The target, a DUF3870 domain-containing protein from Bacillota: MIGLKEYSDDTVYFISYAKLPAEIPAGNLHKVVGLGLIINKETGIIEDSSCTLLTEEAKDFLKQILIGHNLHENGIEPLVEKVKRRYHGLAQKAICVALKGTYERYHAWKEENHIK

The starting design, an antibody Fv: VH: QVQLQESGAGLVKPSETLSLTCGVAGGSLSDYSWSWIRQPPGKGLEWIGEIEDFSIRLYNPSLKSRVTISVDTSKSQFSLKLSSVTAADTAVYYCARSRGYRAPGKEFDYWGQGTLVTVSS VL: DIQMTQSPSILSASVGDRVTITCRASQSDVGLVAWYQQKPGKAPTLVIYDDSNLGSGVPSRFSGTESGTEFTLTISSLQPDDFATYYCQQYYVGRTTFGQGTKLEIK

This is the structural model for those sequences.
Amino acid sequence: MIGLKEYSDDTVYFISYAKLPAEIPAGNLHKVVGLGLIINKETGIIEDSSCTLLTEEAKDFLKQILIGHNLHENGIEPLVEKVKRRYHGLAQKAICVALKGTYERYHAWKEENHIK
Amino acid sequence: QVQLQESGAGLVKPSETLSLTCGVAGGSLSDYSWSWIRQPPGKGLEWIGEIEDFSIRLYNPSLKSRVTISVDTSKSQFSLKLSSVTAADTAVYYCARSRGYRAPGKEFDYWGQGTLVTVSS
Amino acid sequence: DIQMTQSPSILSASVGDRVTITCRASQSDVGLVAWYQQKPGKAPTLVIYDDSNLGSGVPSRFSGTESGTEFTLTISSLQPDDFATYYCQQYYVGRTTFGQGTKLEIK
Repeated sequence: MIGLKEYSDDTVYFISYAKLPAEIPAGNLHKVVGLGLIINKETGIIEDSSCTLLTEEAKDFLKQILIGHNLHENGIEPLVEKVKRRYHGLAQKAICVALKGTYERYHAWKEENHIK
Repeated sequence: QVQLQESGAGLVKPSETLSLTCGVAGGSLSDYSWSWIRQPPGKGLEWIGEIEDFSIRLYNPSLKSRVTISVDTSKSQFSLKLSSVTAADTAVYYCARSRGYRAPGKEFDYWGQGTLVTVSS
Repeated sequence: DIQMTQSPSILSASVGDRVTITCRASQSDVGLVAWYQQKPGKAPTLVIYDDSNLGSGVPSRFSGTESGTEFTLTISSLQPDDFATYYCQQYYVGRTTFGQGTKLEIK
């Protein structure tokens, strides 16, 4: 039986997109990167991520940076700084913008749906 | 083709709440973002805010404390409330549609014709 | 927060001229830009989206380009119908921002 990755009922998914610089070869084809987060809405912890990057190693490297970060305790900026320090791919700026956008959408959603 | 039309009172007293409704004909509210945009007479465009997926509201930070955008799917309408108005809120108010959050761009492909709201005693 | 600064504020030109209107973003150029045309008493209409794509029914004399934080709308041979006010628009981190507008007037 092929196992599906399972996320508890406490998790939610958000994604946002950012423009790649025109001089990046991948940017000439698609112009955008998407960065999604699976977030536990009760704890604020990022449990998983997705990214529309070209290589699986870059996706896995970003997961190692992102998973375990607590958005409720620390916000998004320490995570953005960590990406700036450790991810030196050509899409770094776009990833940081998409990460901020995804956080902003989660925050807006949480404020509207806060009461449980 | 989708058509949008603003409606509401054209005159609002200072300190009261401006209230507008946008009717959407010829299409579904789902899968799009729905925005309010205003233009003071003789001035430029200012984005007020949007609602996506009936549940995510994003607002211009300069207006956020005074703005509520809501949707009524049974009537194919979305609404703007702007509280505590002053003369500075006098403007033509537009509703507009843009692509949802899954798209990277947020251009406004359909606009209402606009309605002037004057804030005056 | 991103600000979009258009230049010039007013542009005088003659029919047949090539004209260029510029928007500059205050931060990195990670958002896609749209351009709108607005005539007096009318709602804006879409001219360019995703930096360079023509809106539906828009003549091919309109084009858009992007370089870094600078976005440009070009009209290759100005027609009488093109005299209007033009706005750029960017979406960034859950917010939409318009440039302040460029009025294109007959010389």

The site spanned a helical surface, including Val97, Lys100, Arg105, Trp109 and Glu112, and adjoining strands bearing Tyr17, Lys19 and Val32. Target residues carry no prefix, while H: and L: mark the antibody's heavy and light chains, each numbered sequentially. Initially the heavy chain met Arg105, Trp109, Glu112 and the strands, and the light chain met Lys19, Val97 and Lys100.

All structures and changes in binding were computed, not measured in the laboratory. Each variant was made from, and compared with, the best design so far, called the reference.

## Variant 1: L:D51P/L:V93W

L:Asp51 formed a salt bridge with Lys19, and L:Val93 rested against Lys100. The L:D51P/L:V93W variant's predicted affinity sank far below that of the starting design. No reliable complex emerged. The lost charge, proline's backbone constraint or tryptophan's bulk could each have been responsible, and neither substitution was kept.

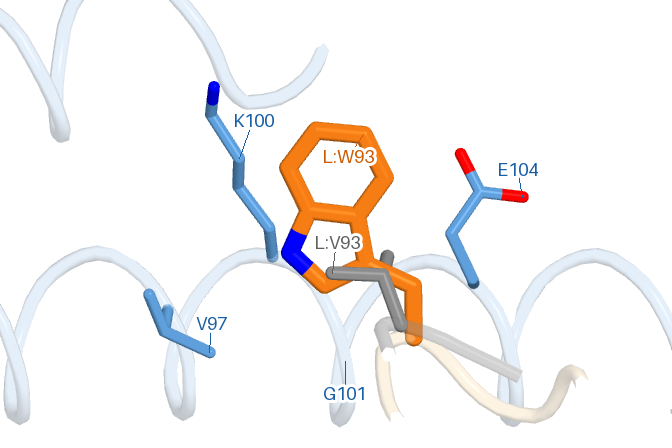
L:V93W near Val97, Lys100, Gly101 and Glu104, with the old side chain gray, the new one orange and target residues blue. These views use one predicted model apiece and draw its polar contacts as dashes; the description keeps to bonds found in a majority of the models.

## Variant 2: L:S52R

L:Ser52, in CDR-L2, only grazed Lys31. The predicted effect of L:S52R was to reduce binding. The arginine lay against His30 and hydrogen-bonded to it, so the contacts did not explain the decline. Serine was retained.

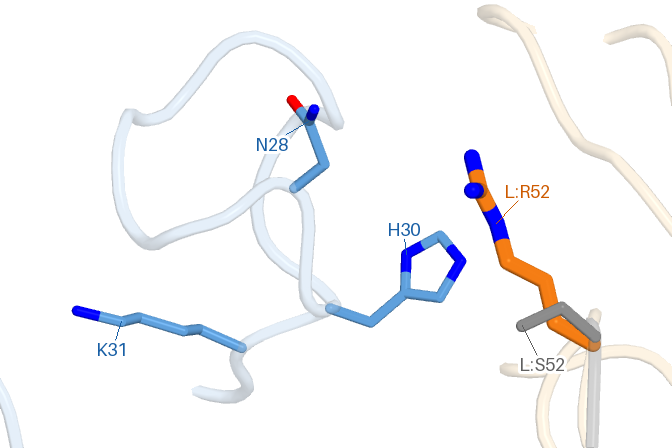
L:S52R beside Asn28, His30 and Lys31.

## Variant 3: H:L58F

H:Leu58, in CDR-H2, made marginal contact with Glu104 and Ala108. For H:L58F, the model expected binding to rise.

The phenylalanine packed against Glu104, Arg105 and Ala108. Alanine's small side chain leaves room on a helix surface, and the broad ring probably filled that space better while covering the aliphatic parts of the charged neighbors. Elsewhere, L:Asp29 gained a salt bridge with Lys100, and L:Glu66 lost its bridge with Lys19. This variant became the reference.

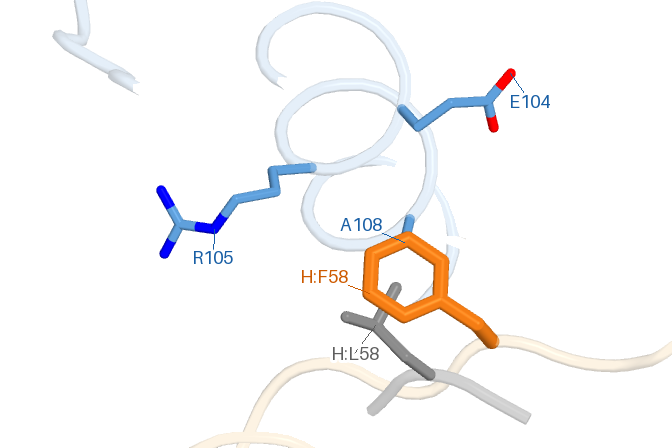
H:L58F with Glu104, Arg105 and Ala108.

## Variant 4: H:P104Y

H:Pro104, in CDR-H3, sat against Ala18, Lys19 and Val32 on the strands. With H:P104Y, modelled affinity dropped far below the reference. The antibody could not be placed with confidence. Tyrosine may have been too long and rigid for this patch, and proline stayed.

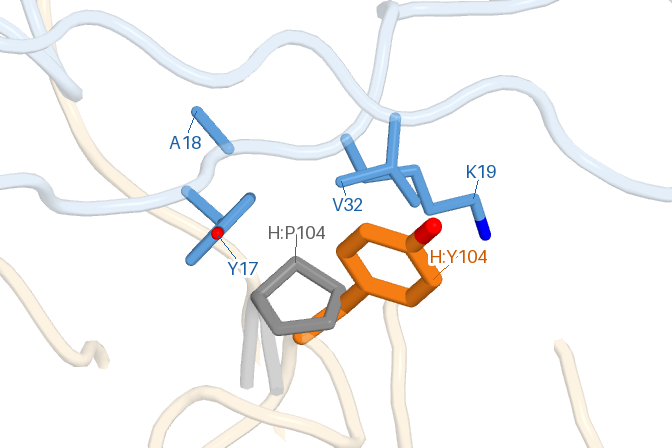
H:P104Y superimposed on the reference pose, with Tyr17, Ala18, Lys19 and Val32.

## Variant 5: H:F58E

H:Phe58 covered Glu104, Arg105 and Ala108. The computed effect of H:F58E was a large reduction in binding, with no dependable structure to inspect. Glutamate probably sacrificed nonpolar packing while bringing a negative charge close to Glu104. The reference was unchanged.

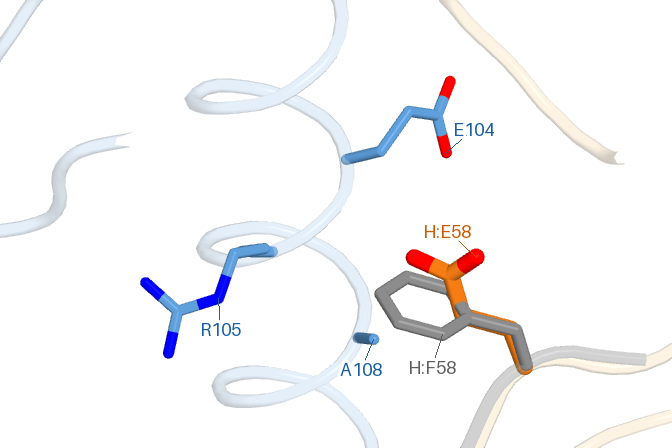
H:F58E overlaid on the reference pose near Glu104, Arg105 and Ala108.

## Variant 6: H:F58Y/L:S28R

H:Phe58 occupied the patch around Ala108, while L:Ser28 lightly brushed Lys84 and Lys93. For H:F58Y/L:S28R, the model expected binding to fall steeply. The binding geometry became uncertain. Burying tyrosine's hydroxyl could have been costly, as could placing arginine near the lysines, but the effects could not be separated. Both substitutions were discarded.

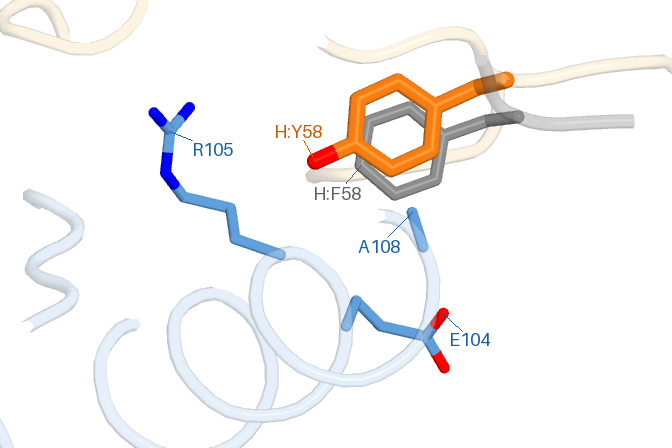
H:F58Y beside Glu104, Arg105 and Ala108.

## Variant 7: L:D29Y

L:Asp29, in CDR-L1, lay against Lys84 and Lys100 and formed salt bridges with both. The L:D29Y variant's predicted affinity fell below the reference. Tyrosine merely skimmed Lys93, and although H:Asp53 gained a salt bridge with Arg105, this apparently did not repay the loss of the lysine pairings. Aspartate was kept.

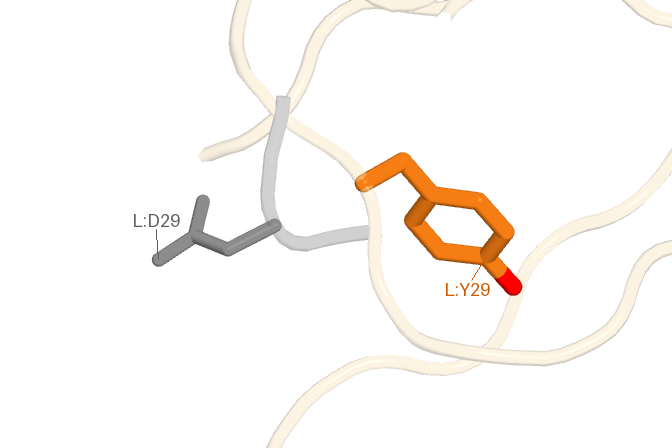
L:D29Y with the earlier binder laid onto the new pose and no target residue close enough to draw.

## Variant 8: H:I56L/H:R57K

In CDR-H2, H:Ile56 touched Arg105 and Trp109, and H:Arg57 formed a salt bridge with Glu112. The predicted effect of H:I56L/H:R57K was to improve binding.

Leucine preserved the isoleucine's contacts and also reached Ala108, while lysine kept the salt bridge and packed against Glu112. These conservative substitutions probably refined the fit without altering its chemistry, though neither could be credited alone. The pair was carried forward as the reference.

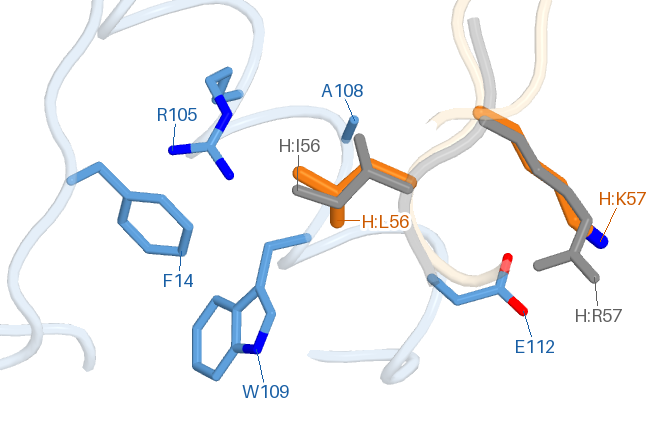
H:I56L/H:R57K with Phe14, Arg105, Ala108, Trp109 and Glu112.

## Variant 9: H:E52W/H:K57M

H:Glu52 and H:Lys57 made salt bridges with Arg105 and Glu112, respectively. For H:E52W/H:K57M, binding was expected to fall sharply. No trustworthy pose was found. Neutral side chains cannot preserve these charge pairs, which offered a likely explanation, although tryptophan's size may also have mattered. The reference stood.

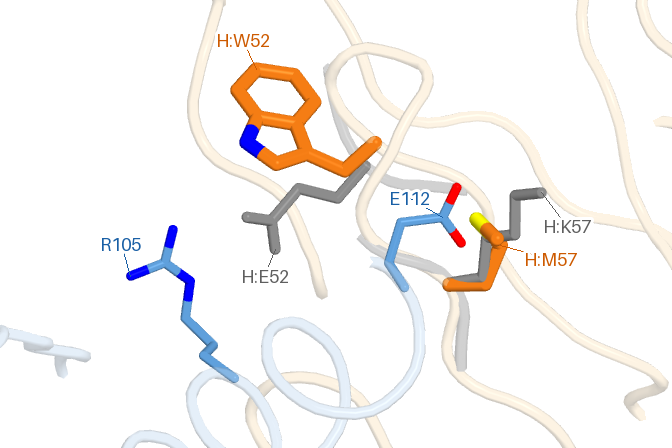
H:E52W/H:K57M superimposed on the reference pose beside Arg105 and Glu112.

## Variant 10: L:G31S

L:Gly31, in CDR-L1, lay just within reach of Lys93 and Val97. The L:G31S variant's computed affinity dropped below the reference.

Serine found no consistent partner, and the antibody shifted. L:Asp51 gained a salt bridge with Lys19 and L:Val93 met Lys100 and Glu104, but H:Phe58 lost Glu104 and L:Asp29 lost Lys84. Glycine, which was retained, may have allowed a loop conformation or close approach that serine disfavored.

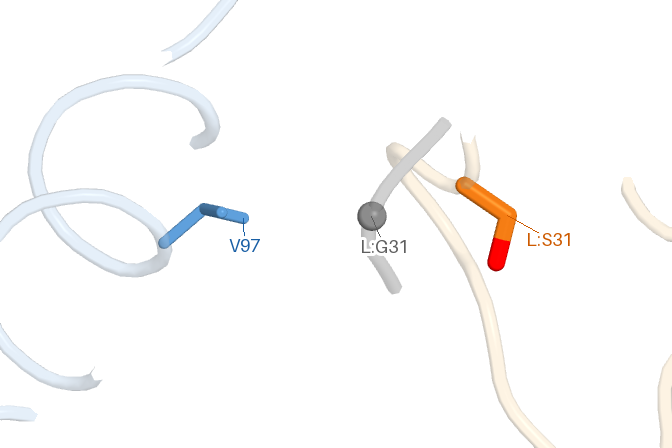
L:G31S near Val97.

## Variant 11: H:R102L/L:N53L

H:Arg102 had only a glancing contact with Tyr17, as did L:Asn53 with Lys19. The modelled effect of H:R102L/L:N53L was to reduce binding greatly. The complex was poorly defined, and the original light contacts did not account for so large a loss. Either polar residue might have supported its loop's shape, and both were kept.

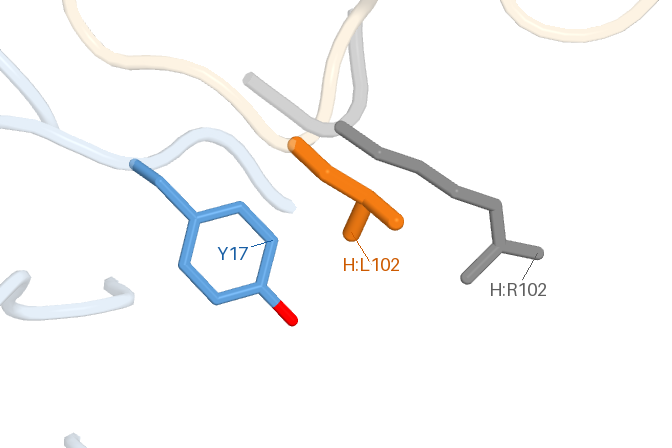
H:R102L beside Tyr17.

## Variant 12: H:E52R/L:L32I

H:Glu52 paired with Arg105, and L:Leu32 leaned against Lys19. For H:E52R/L:L32I, the model expected a severe fall in binding. It produced no convincing arrangement of the partners. Charge reversal beside Arg105 was a plausible cause, consistent with variant 9, but neither variant isolated H:Glu52, and isoleucine's different branching may have contributed. Neither substitution was adopted.

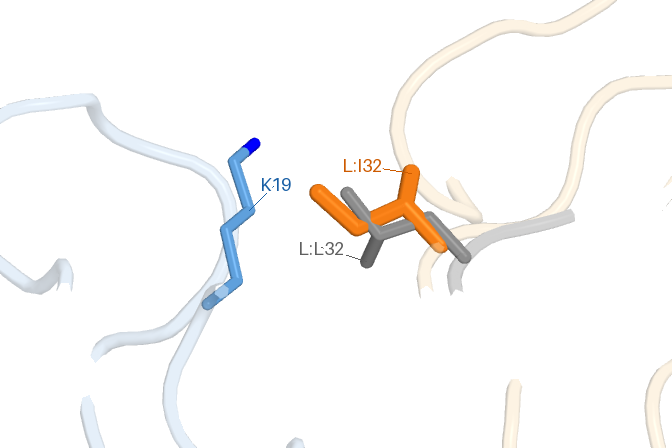
L:L32I overlaid on the reference pose next to Lys19.

## Variant 13: H:F58V

The ring of H:Phe58 lay across Glu104, Arg105 and Ala108. The H:F58V variant's predicted affinity sank far below the reference, and its contacts could not be assigned reliably. Valine is nonpolar but short. Together with leucine's weaker showing, this suggested that the position needed reach and surface area as well as hydrophobicity. Phenylalanine remained.

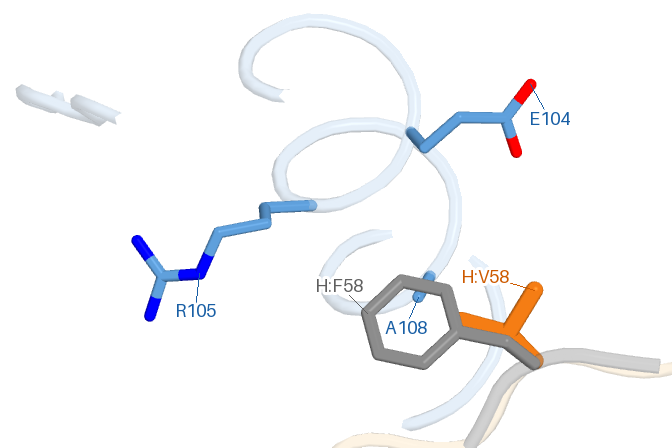
H:F58V with Glu104, Arg105 and Ala108.

## Variant 14: L:Y92H

L:Tyr92, in CDR-L3, packed against Val97 and Lys100. The expected effect of L:Y92H was to weaken binding greatly.

Histidine held on to Val97 but not Lys100. H:Pro104 also lost Lys19, and L:Asp29 lost its packing and salt bridge with Lys84, although L:Asp51 gained a bridge with Lys19. The larger tyrosine ring probably helped seat the surrounding loops, and it was retained.

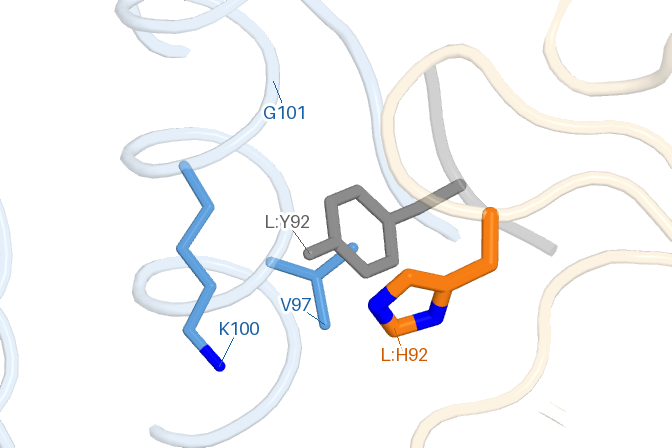
L:Y92H near Val97, Lys100 and Gly101.

## Variant 15: H:D31G

H:Asp31, in CDR-H1, had no persistent contact with the target. For H:D31G, the model expected binding to hold about level. Glycine likewise found no partner, suggesting that the position lay outside the working interface. The reference did not change.

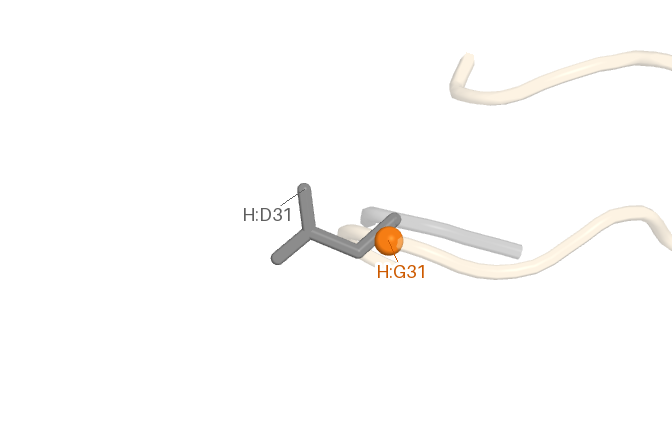
H:D31G, with no target residue near enough to be shown.

## Variant 16: H:K57R/H:P104L

H:Lys57 packed and paired with Glu112, while H:Pro104 contacted Ala18, Lys19 and Val32. The H:K57R/H:P104L variant's predicted affinity rose above the reference.

The restored arginine kept lysine's interactions and added a backbone hydrogen bond with Glu112. Leucine settled against Tyr17, Lys19 and Val32, perhaps adapting to the strands where the larger, stiffer tyrosine could not. Elsewhere, H:Lys64 gained a hydrogen bond to His107, and H:Tyr101 lost contact with Arg105. Either substitution could have supplied the gain, and both were kept.

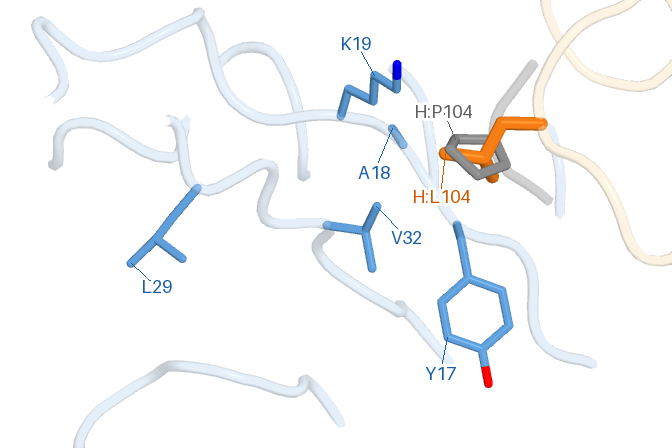
H:P104L among Tyr17, Ala18, Lys19, Leu29 and Val32.

## The resulting design

Variant 16 was the best overall and was predicted to bind far better than the starting design. Its net substitutions were H:I56L/H:L58F/H:P104L, with the light chain unchanged.

Its sequence: VH: QVQLQESGAGLVKPSETLSLTCGVAGGSLSDYSWSWIRQPPGKGLEWIGEIEDFSLRFYNPSLKSRVTISVDTSKSQFSLKLSSVTAADTAVYYCARSRGYRALGKEFDYWGQGTLVTVSS VL: DIQMTQSPSILSASVGDRVTITCRASQSDVGLVAWYQQKPGKAPTLVIYDDSNLGSGVPSRFSGTESGTEFTLTISSLQPDDFATYYCQQYYVGRTTFGQGTKLEIK

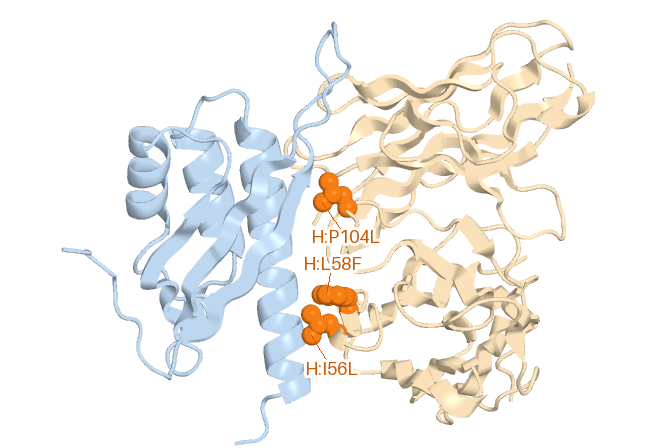
The whole final complex, with the target pale blue, the binder pale orange and side chains differing from the start as orange spheres.

## What the target wanted

The predictions favored nonpolar side chains of well-matched size: phenylalanine at H:58 over Glu104, Arg105 and Ala108, and tyrosine at L:92 against Val97 and Lys100. Leucine also suited H:56, beside Trp109, and H:104, on the strands, although each arrived with a second substitution.

Around this packing, they favored complementary charges. Aspartate at L:29 paired with Lys84 and Lys100, glutamate at H:52 with Arg105, and arginine or lysine at H:57 with Glu112. The final model also paired H:Lys64 with Glu111, L:Asp50 with Lys19, L:Glu66 with Lys93 and L:Arg95 with Glu104, though these positions were never varied.

The predictions argued against a short or acidic residue at H:58, tyrosine at H:104, histidine at L:92, arginine at L:52 and serine in place of L:Gly31. Variants that removed or reversed a paired charge also fared poorly, usually alongside another substitution. The favored route was to refine the heavy chain's fit while preserving the charge pairs around it.